# Antibody mutations against a Stappia MaoC-like protein

The target was a MaoC-like domain-containing protein from Stappia. Its site was a patch of strands and nearby loops, mixing arginines with hydrophobic methionine and valine side chains.

Target sequence: MTGPSFSGVPAVGTTFEPTRLTIIDAEAVAAYARASGDNNPIHLDEAAAKKAGLDGPIAHGMLMMGRLEAPVREWLPGWRITRLQVRFMRPLAVGGGLSIAGRVAKADTRGTSAHLILRLMLRDGDGNPLAVGEADLTDLREA

Starting antibody Fv: VH: QVQLQESGPGLVKPSETLSLTCTVSGFPVVSRAWHWVRQAPGKGLEWLGVILKSGKTKYNTPFTSRLTISVDTSKNQFSLKLSSVTAADTAVYYCARFYSSYLDHWGQGTLVTVSS VL: EIVLTQSPDFQSVTPKEKVTITCRASQSVFDYLHWYQQKPDQSPKLLIKYASTLDSGIPSRFSGSGSGTDFTLTINSLEAEDAATYYCQQGLYNPLTFGQGTKLEIK

Folding the sequences together gives this model.
């Protein structure tokens, strides 16, 4: 009986090229607000956002979270994301640019499946940091 | 192997423009971001600015009005121009390749002296 | 702007001793903290990336630790060729910033 293969597990320190995400526009934010029930006016109404000290409406944190899985899956096809955690440092303006980059921070092949921890970095269209995060992944190719 | 080499005049008169070129060998200049860092004699490293893959630039705040970084893809080079120089701009100037969060390759450095 | 403060500024050391250099950030940079070695009349050379990962070809006597605001570079059993100035650098925020440097000399 051949045991699981761990060939193709990326080394610690492997980096993934920054991926530019689709712009989160006012239509996307409005659709998310309807679907989620999160109708906080700082996402929808320029006057309310400015009253709150913002330059304009901002994207929902969970809407941004929902956009992060696709680039991780593209970097590591055949891996399952078992955890995704992001700590936002600043809000993202509606219509603003967003990119995500990642690196392998840990790789553990001791179990019956391989596990990775990715460190994630989100930057706005000007290259300023928005968030740092982690993704935990398990190798599906052996399941 | 990636190699970076700075070139340009070693002596520049006050009020003139310091102009340097970094020649990149073994790697396409369009494929990464590139930084300029300087070091005054006996002092530490000072970050000057970066040109990104997109062609956008970012400059350290004290240099915003005087610094221009550009790329020449046909020659596989990027360049620095620092206008209105004074003696305080005397330093060794380094070009460097950005990788993710750090500078993984550095040029050998070139001393530029600002003196009349 | 993130200020990185190294300690000590200067240290005179005996070969084979353990050397510890610290870097403190003015706010958290998570693990986006890197170390460089600069020998006299040479350009900086990357030693350690992401606080603790040695760059390729760096001797195992070098190690790094820390996260957030407090970071340490350690040289176990110092060698004569390790006489140099060491810089930390954060790569999370723009502008990139360097510590002021720590110069090591051999006694």
């Amino acid at each position: 009986m051949t045991g699981p293969s761990f060939s193709g597990v990326p080394a610690v320190g492997t980096t993934f090229e920054p991926t530019r995400l689709t712009i989160i526009d006012a239509e996307a934010v409005a659709a998310y607000a309807r679907a989620s029930g999160d109708n906080n006016p700082i996402h929808l109404d320029e006057a309310a956002a400015k009253k709150a000290g913002l330059d304009g409406p901002i994207a929902h944190g969970m809407l941004m979270m929902g956009r992060l899985e696709a680039p991780v899956r593209e970097w590591l096809p055949g891996w399952r994301i078992t955890r995704l955690q992001v700590r936002f440092m600043r809000p993202l303006a509606v219509g603003g640019g967003l990119s995500i980059a990642g690196r392998v921070a840990k790789a553990d092949t001791r179990g019956t499946s391989a596990h990775l921890i990715l460190r994630l970095m989100l930057r706005d269209g000007d290259g300023n940091p928005l968030a740092v995060g982690e993704a935990d992944l398990t190798d599906l190719r052996e399941a | 192997q990636v190699q970076l080499q700075e070139s340009g005049p070693g002596l520049v008169k006050p009020s003139e423009t310091l102009s340097l070129t970094c020649t990149v060998s073994g790697f396409p200049v369009v494929s990464r971001a590139w930084h300029w860092v300087r070091q005054a004699p006996g002092k530490g490293l000072e970050w000057l600015g970066v040109i990104l893959k997109s062609g956008k630039t970012k400059y350290n705040t004290p240099f915003t009005s005087r610094l221009t970084i550009s790329v020449d893809t046909s020659k596989n080079q990027f360049s620095l121009k620092l206008s209105s120089v004074t003696a305080a701009d005397t330093a060794v100037y380094y070009c460097a390749r950005f990788y993710s969060s750090y500078l993984d390759h550095w040029g050998q450095g070139t001393l530029v002296t600002v003196s009349s | 702007e993130i200020v990185l403060t190294q300690s000590p500024d200067f240290q005179s050391v005996t070969p084979k001793e353990k050397v510890t250099i610290t870097c403190r950030a003015s706010q958290s940079v998570f693990d986006y903290l890197h170390w460089y070695q600069q020998k006299p009349d040479q350009s900086p050379k990357l030693l350690i990336k992401y606080a603790s990962t040695l760059d390729s070809g760096i001797p195992s006597r070098f190690s790094g630790s820390g996260s957030g605001t407090d970071f340490t570079l350690t040289i176990n059993s110092l060698e004569a060729e390790d006489a140099a100035t060491y810089y930390c650098q954060q790569g999370l925020y723009n502008p990139l910033t360097f510590g002021q440097g720590t110069k090591l000399e051999i006694k």

Every structure and outcome here came from computation rather than experiment. Numbering runs sequentially along each chain, not by an antibody scheme. Antibody residues are marked heavy-chain or light-chain, and all others belong to the target. Each mutant was made from, and compared with, the best design so far, called the working design.

## Mutant 1

Light-chain Tyr50 to Leu, in CDR-L2, was computed to be unfavorable, so the starting design stayed. The tyrosine had rested against target Arg103, while the mutant gave no reliable pose. A flat ring may suit arginine's planar guanidinium group better than a branched aliphatic side chain does.

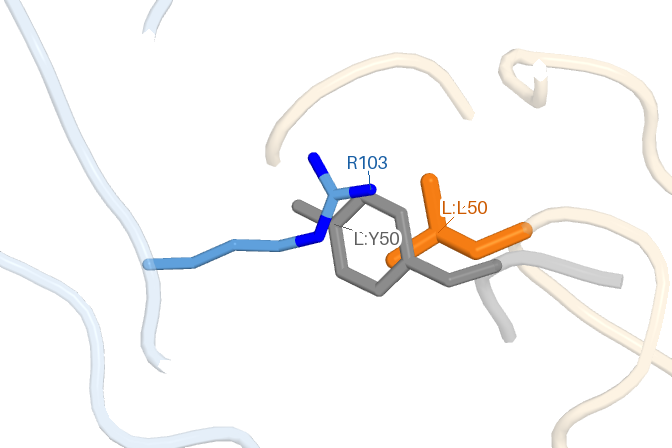
Light-chain Tyr50 to Leu beside Arg103, with the old side chain gray, the new one orange and the target's residues blue. Dashes in these pictures mark polar contacts in a single prediction; the text goes by what most predictions agree on, which may be fewer bonds.

## Mutant 2

Heavy-chain Tyr99 to His together with light-chain Leu92 to Trp was computed to be unfavorable and was dropped. The CDR-H3 tyrosine had hydrogen-bonded to and packed against target Thr15, and the CDR-L3 leucine had touched Met121 while its backbone hydrogen-bonded to Arg123. Histidine may have fallen short or tryptophan crowded the site, but the new contacts were uncertain.

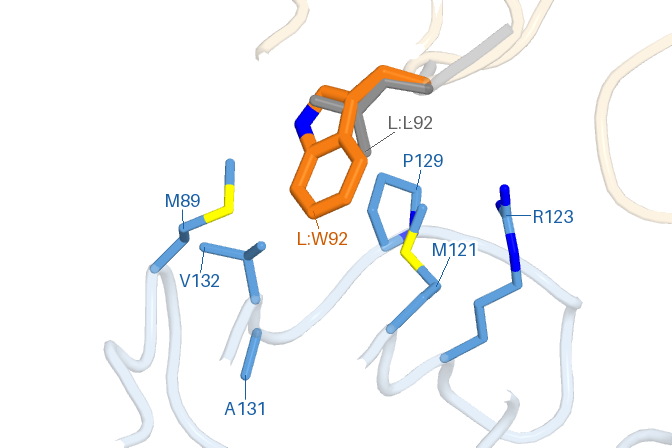
Light-chain Leu92 to Trp, with target Met89, Met121, Arg123 and Pro129.

## Mutant 3

Combining light-chain Tyr32 to Arg with light-chain Tyr93 to Phe gave an unfavorable prediction, and neither was kept. The first tyrosine, in CDR-L1, had covered target Met121, and the second, in CDR-L3, had met Met89 and Pro129. No trustworthy pose emerged. Positive charge near Arg103 and Arg119 was a plausible liability, though the hydroxyl lost from CDR-L3 could also have mattered.

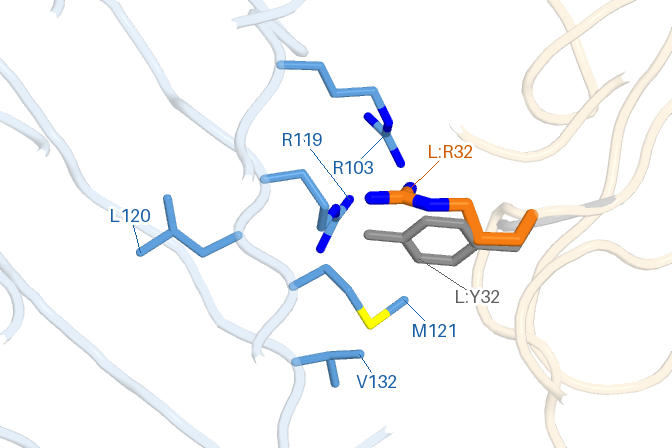
Light-chain Tyr32 to Arg laid onto the earlier pose, near target Arg103, Arg119 and Met121.

## Mutant 4

On its own, light-chain Leu92 to Lys was computed to be unfavorable, and leucine stayed. The lysine could not be placed with confidence. Since either residue can offer a backbone hydrogen bond to target Arg123, the likelier cost was replacing a hydrophobic partner for Met121 with a positive charge.

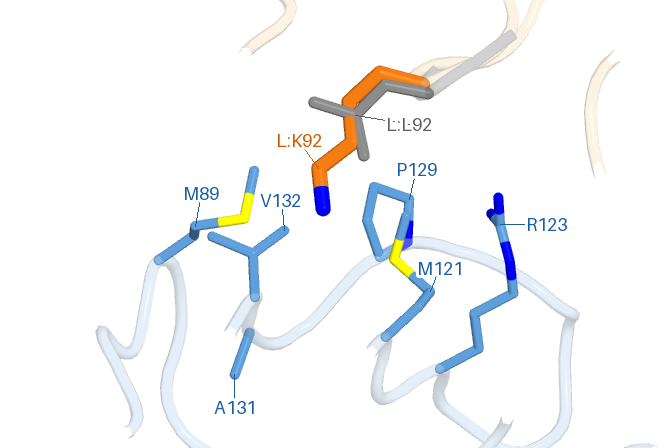
Light-chain Leu92 to Lys overlaid on the earlier pose, among target Met89, Met121 and Arg123.

## Mutant 5

The prediction for light-chain Tyr32 to Ala was unfavorable, leaving the working design unchanged. Alanine removed the ring that had lain against target Met121. Although the resulting pose was uncertain, this single mutation suggested that the ring supplied packing a methyl group could not replace.

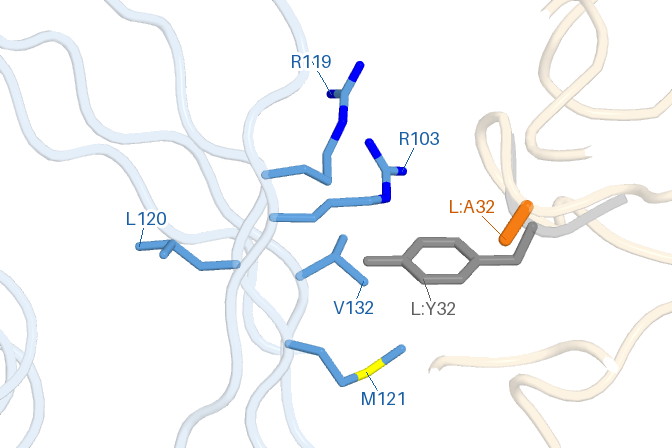
Light-chain Tyr32 to Ala on the earlier pose, with target Arg119, Met121 and Val132.

## Mutant 6

Heavy-chain Arg32 to Asn plus light-chain Asp31 to Gln was computed to be unfavorable and was set aside. The CDR-H1 arginine had formed a salt bridge with target Glu17, as had the CDR-L1 aspartate with Arg103 and Arg119. Neutral amides cannot form salt bridges, which probably explained the result, but no dependable pose emerged and the two losses could not be separated.

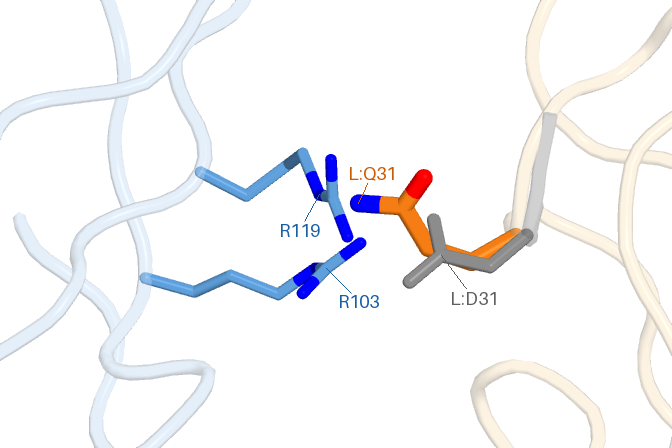
Light-chain Asp31 to Gln placed on the earlier pose, beside target Arg103 and Arg119.

## Mutant 7

Pairing heavy-chain Lys58 to Leu with light-chain Leu92 to Arg came out as unfavorable in the computation, so both were discarded. The CDR-H2 lysine had donated a hydrogen bond to the backbone of target Asp126, which a leucine side chain cannot do. The arginine, like lysine before it, may have suited the Met121 patch poorly. The new contacts remained unresolved.

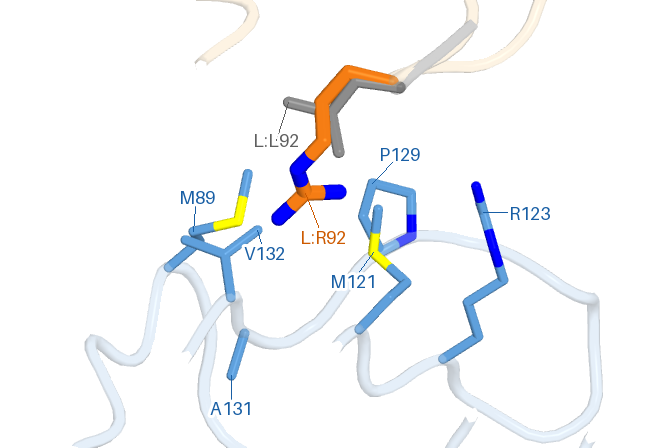
Light-chain Leu92 to Arg laid onto the earlier pose, with target Met89, Met121 and Arg123.

## Mutant 8

Light-chain Phe30 to His and light-chain Tyr32 to Leu were jointly computed to be unfavorable and went no further. The original CDR-L1 rings had contacted target Val132 and Met121, respectively. A more polar ring and a smaller aliphatic group may have covered that surface less well, though there was no reliable pose to check.

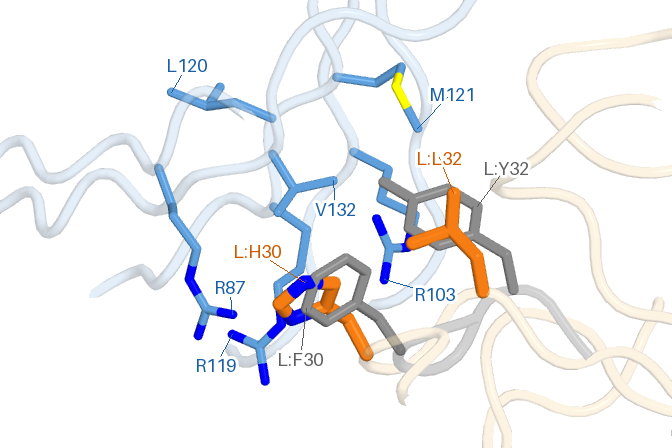
Light-chain Tyr32 to Leu and Phe30 to His, with target Arg87, Arg119, Met121 and Val132.

## Mutant 9

For heavy-chain Lys58 to Ala with light-chain Tyr32 to Phe, the computed outcome was unfavorable, and the starting design remained. Alanine gave up the amine that had reached target Asp126, whereas phenylalanine kept a ring for Met121 but lacked the hydroxyl. The pose was uncertain, and either loss could have been responsible.

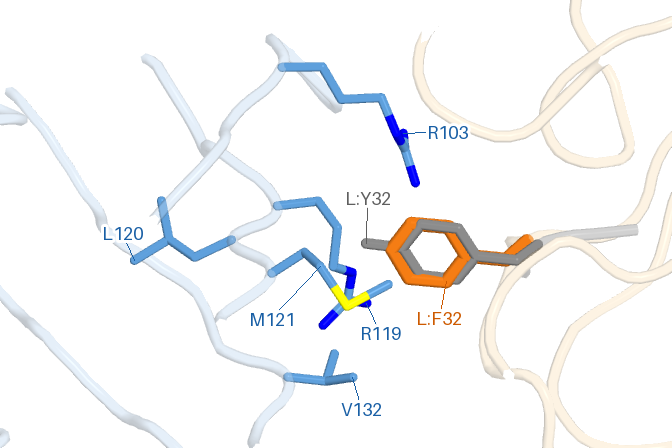
Light-chain Tyr32 to Phe near target Arg103, Arg119 and Met121.

## Mutant 10

Light-chain Tyr50 to Trp was computed to be favorable and entered the working design. Tryptophan lay against target Arg103 as tyrosine had, although light-chain Tyr93 lost its contact with Met89. The broader ring may have offered the arginine more surface, consistent with leucine's poorer showing here.

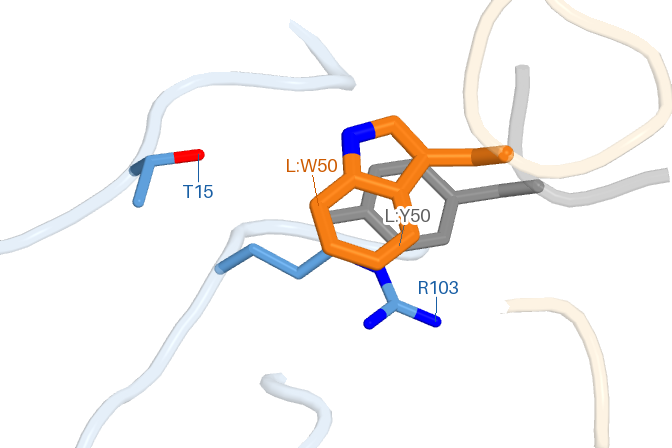
Light-chain Tyr50 to Trp, with target Thr15 and Arg103.

## Mutant 11

Heavy-chain Tyr99 to Phe combined with light-chain Tyr32 to Lys was computed to be strongly unfavorable, so mutant 10 remained the working design. The first mutation removed the hydroxyl from a residue that had hydrogen-bonded to the backbone of target Thr15. The second traded the ring on Met121 for a positive charge near arginines. Both plausibly hurt, but the complex could not be modelled confidently.

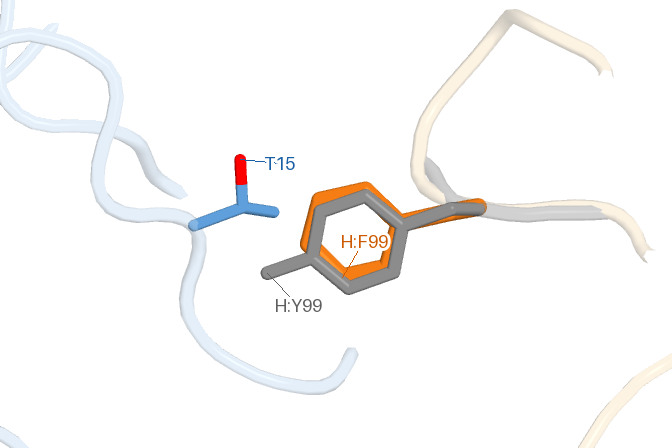
Heavy-chain Tyr99 to Phe overlaid on the earlier pose, beside target Thr15.

## Mutant 12

Heavy-chain Ser100 to Asp, in CDR-H3, gave a favorable prediction and was carried forward. Serine had touched target Thr15, but the pose shifted and aspartate made a backbone hydrogen bond to Arg123. Light-chain Tyr32 gained packing with Arg119 and Val132, light-chain Leu92 exchanged its Met121 and Arg123 contacts for Met89, and light-chain Tyr93 left Pro129. Negative charge probably suited this arginine-rich surface, though the repacking may have contributed too.

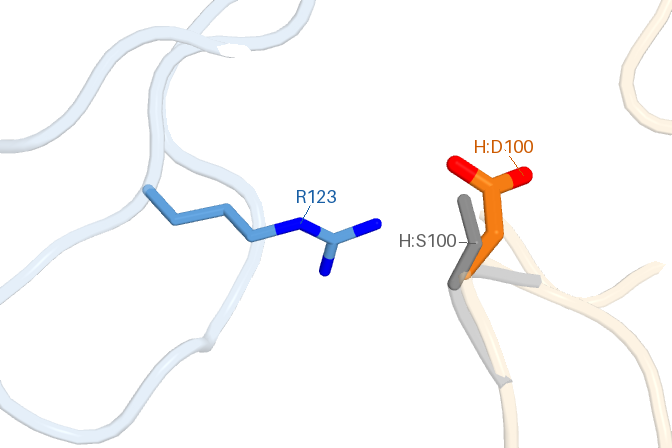
Heavy-chain Ser100 to Asp beside target Arg123, with the old binder laid onto the new pose.

## Mutant 13

Heavy-chain Ser101 to Thr, along with the reversion of light-chain Trp50 to Tyr, was computed to be favorable and became the working design. The CDR-H3 serine had lacked a stable target contact, whereas threonine grazed Met121 and Arg123. The restored tyrosine still met Arg103, and light-chain Leu92 regained Met121. Threonine's extra methyl may have helped settle the interface, but these small contact changes did not clearly explain the gain, and neither mutation could be credited alone.

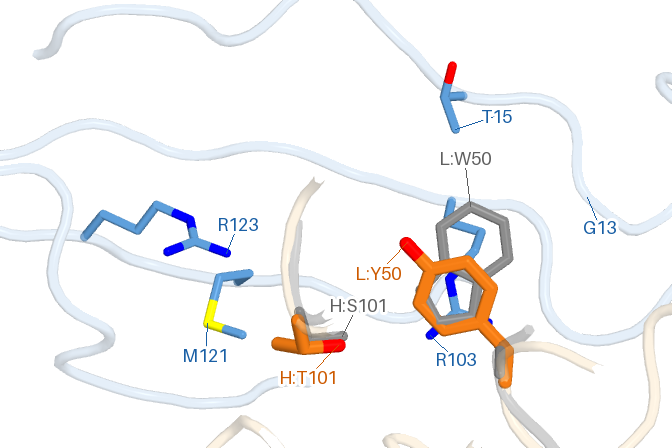
Light-chain Trp50 to Tyr and heavy-chain Ser101 to Thr, with target Arg103, Met121 and Arg123.

## Mutant 14

The computed effect of light-chain Asp31 to Lys was strongly unfavorable, and aspartate was retained. It had formed salt bridges with target Arg103 and Arg119, while the mutant yielded no credible pose. Reversing the charge most likely turned attraction into repulsion.

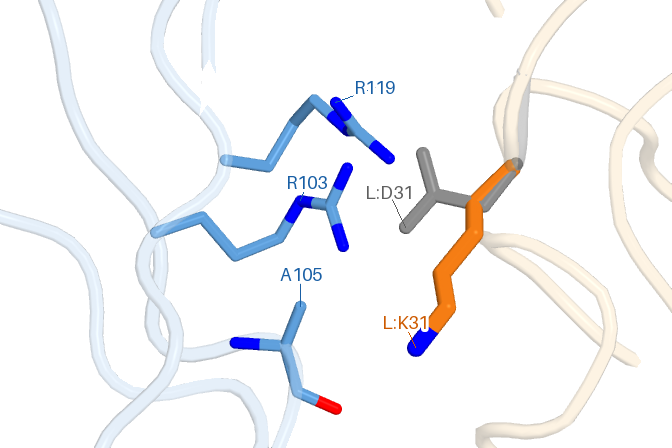
Light-chain Asp31 to Lys on the earlier pose, with target Arg103, Ala105 and Arg119.

## Mutant 15

Heavy-chain Ser54 to Asn, in CDR-H2, was computed to be roughly neutral and was not adopted. Serine had only brushed target Asp126, and asparagine hydrogen-bonded to it. The new bond may merely have repaid the cost of stripping water from both polar groups.

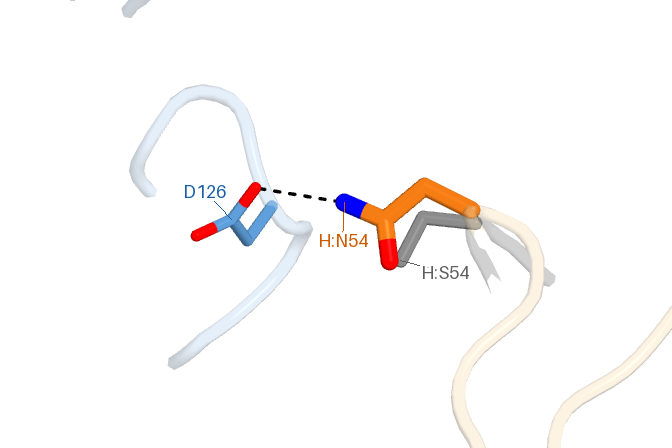
Heavy-chain Ser54 to Asn beside target Asp126.

## The final design and what the target wants

Mutant 13 was the best overall and was computed to be far more favorable than the start. It differed only by heavy-chain Ser100 to Asp and Ser101 to Thr.

Final design: VH: QVQLQESGPGLVKPSETLSLTCTVSGFPVVSRAWHWVRQAPGKGLEWLGVILKSGKTKYNTPFTSRLTISVDTSKNQFSLKLSSVTAADTAVYYCARFYDTYLDHWGQGTLVTVSS VL: EIVLTQSPDFQSVTPKEKVTITCRASQSVFDYLHWYQQKPDQSPKLLIKYASTLDSGIPSRFSGSGSGTDFTLTINSLEAEDAATYYCQQGLYNPLTFGQGTKLEIK

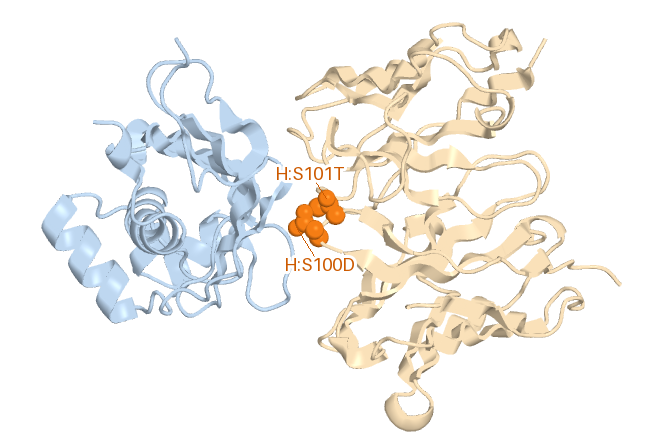
The whole final complex, with the target pale blue, the binder pale orange and side chains that differ from the start as orange spheres.

The predictions favored acidic side chains facing the target's arginines. In the confidently modelled final complex, light-chain Asp31 formed salt bridges with Arg103 and Arg119, and heavy-chain Asp100 formed one with Arg123. Positive charge had a place at a target loop, where heavy-chain Lys56 paired with Asp126 and heavy-chain Lys58 hydrogen-bonded to Asn128.

For packing, they favored aromatic and hydrophobic side chains. Light-chain Phe30 lay against Arg87, Arg119 and Val132, and light-chain Tyr32 against Arg119, Met121 and Val132. Light-chain Leu92 covered Met89, Met121, Pro129 and Val132, with light-chain Tyr93 also on Met89. Either tyrosine or tryptophan at light-chain position 50 suited Arg103.

The clearest things to avoid, as predicted, were lysine at light-chain positions 31 and 92 and loss of the ring at light-chain positions 32 and 50. Overall, the models favored a binder that covered the hydrophobic patch and met the surrounding arginines with rings and carboxylates.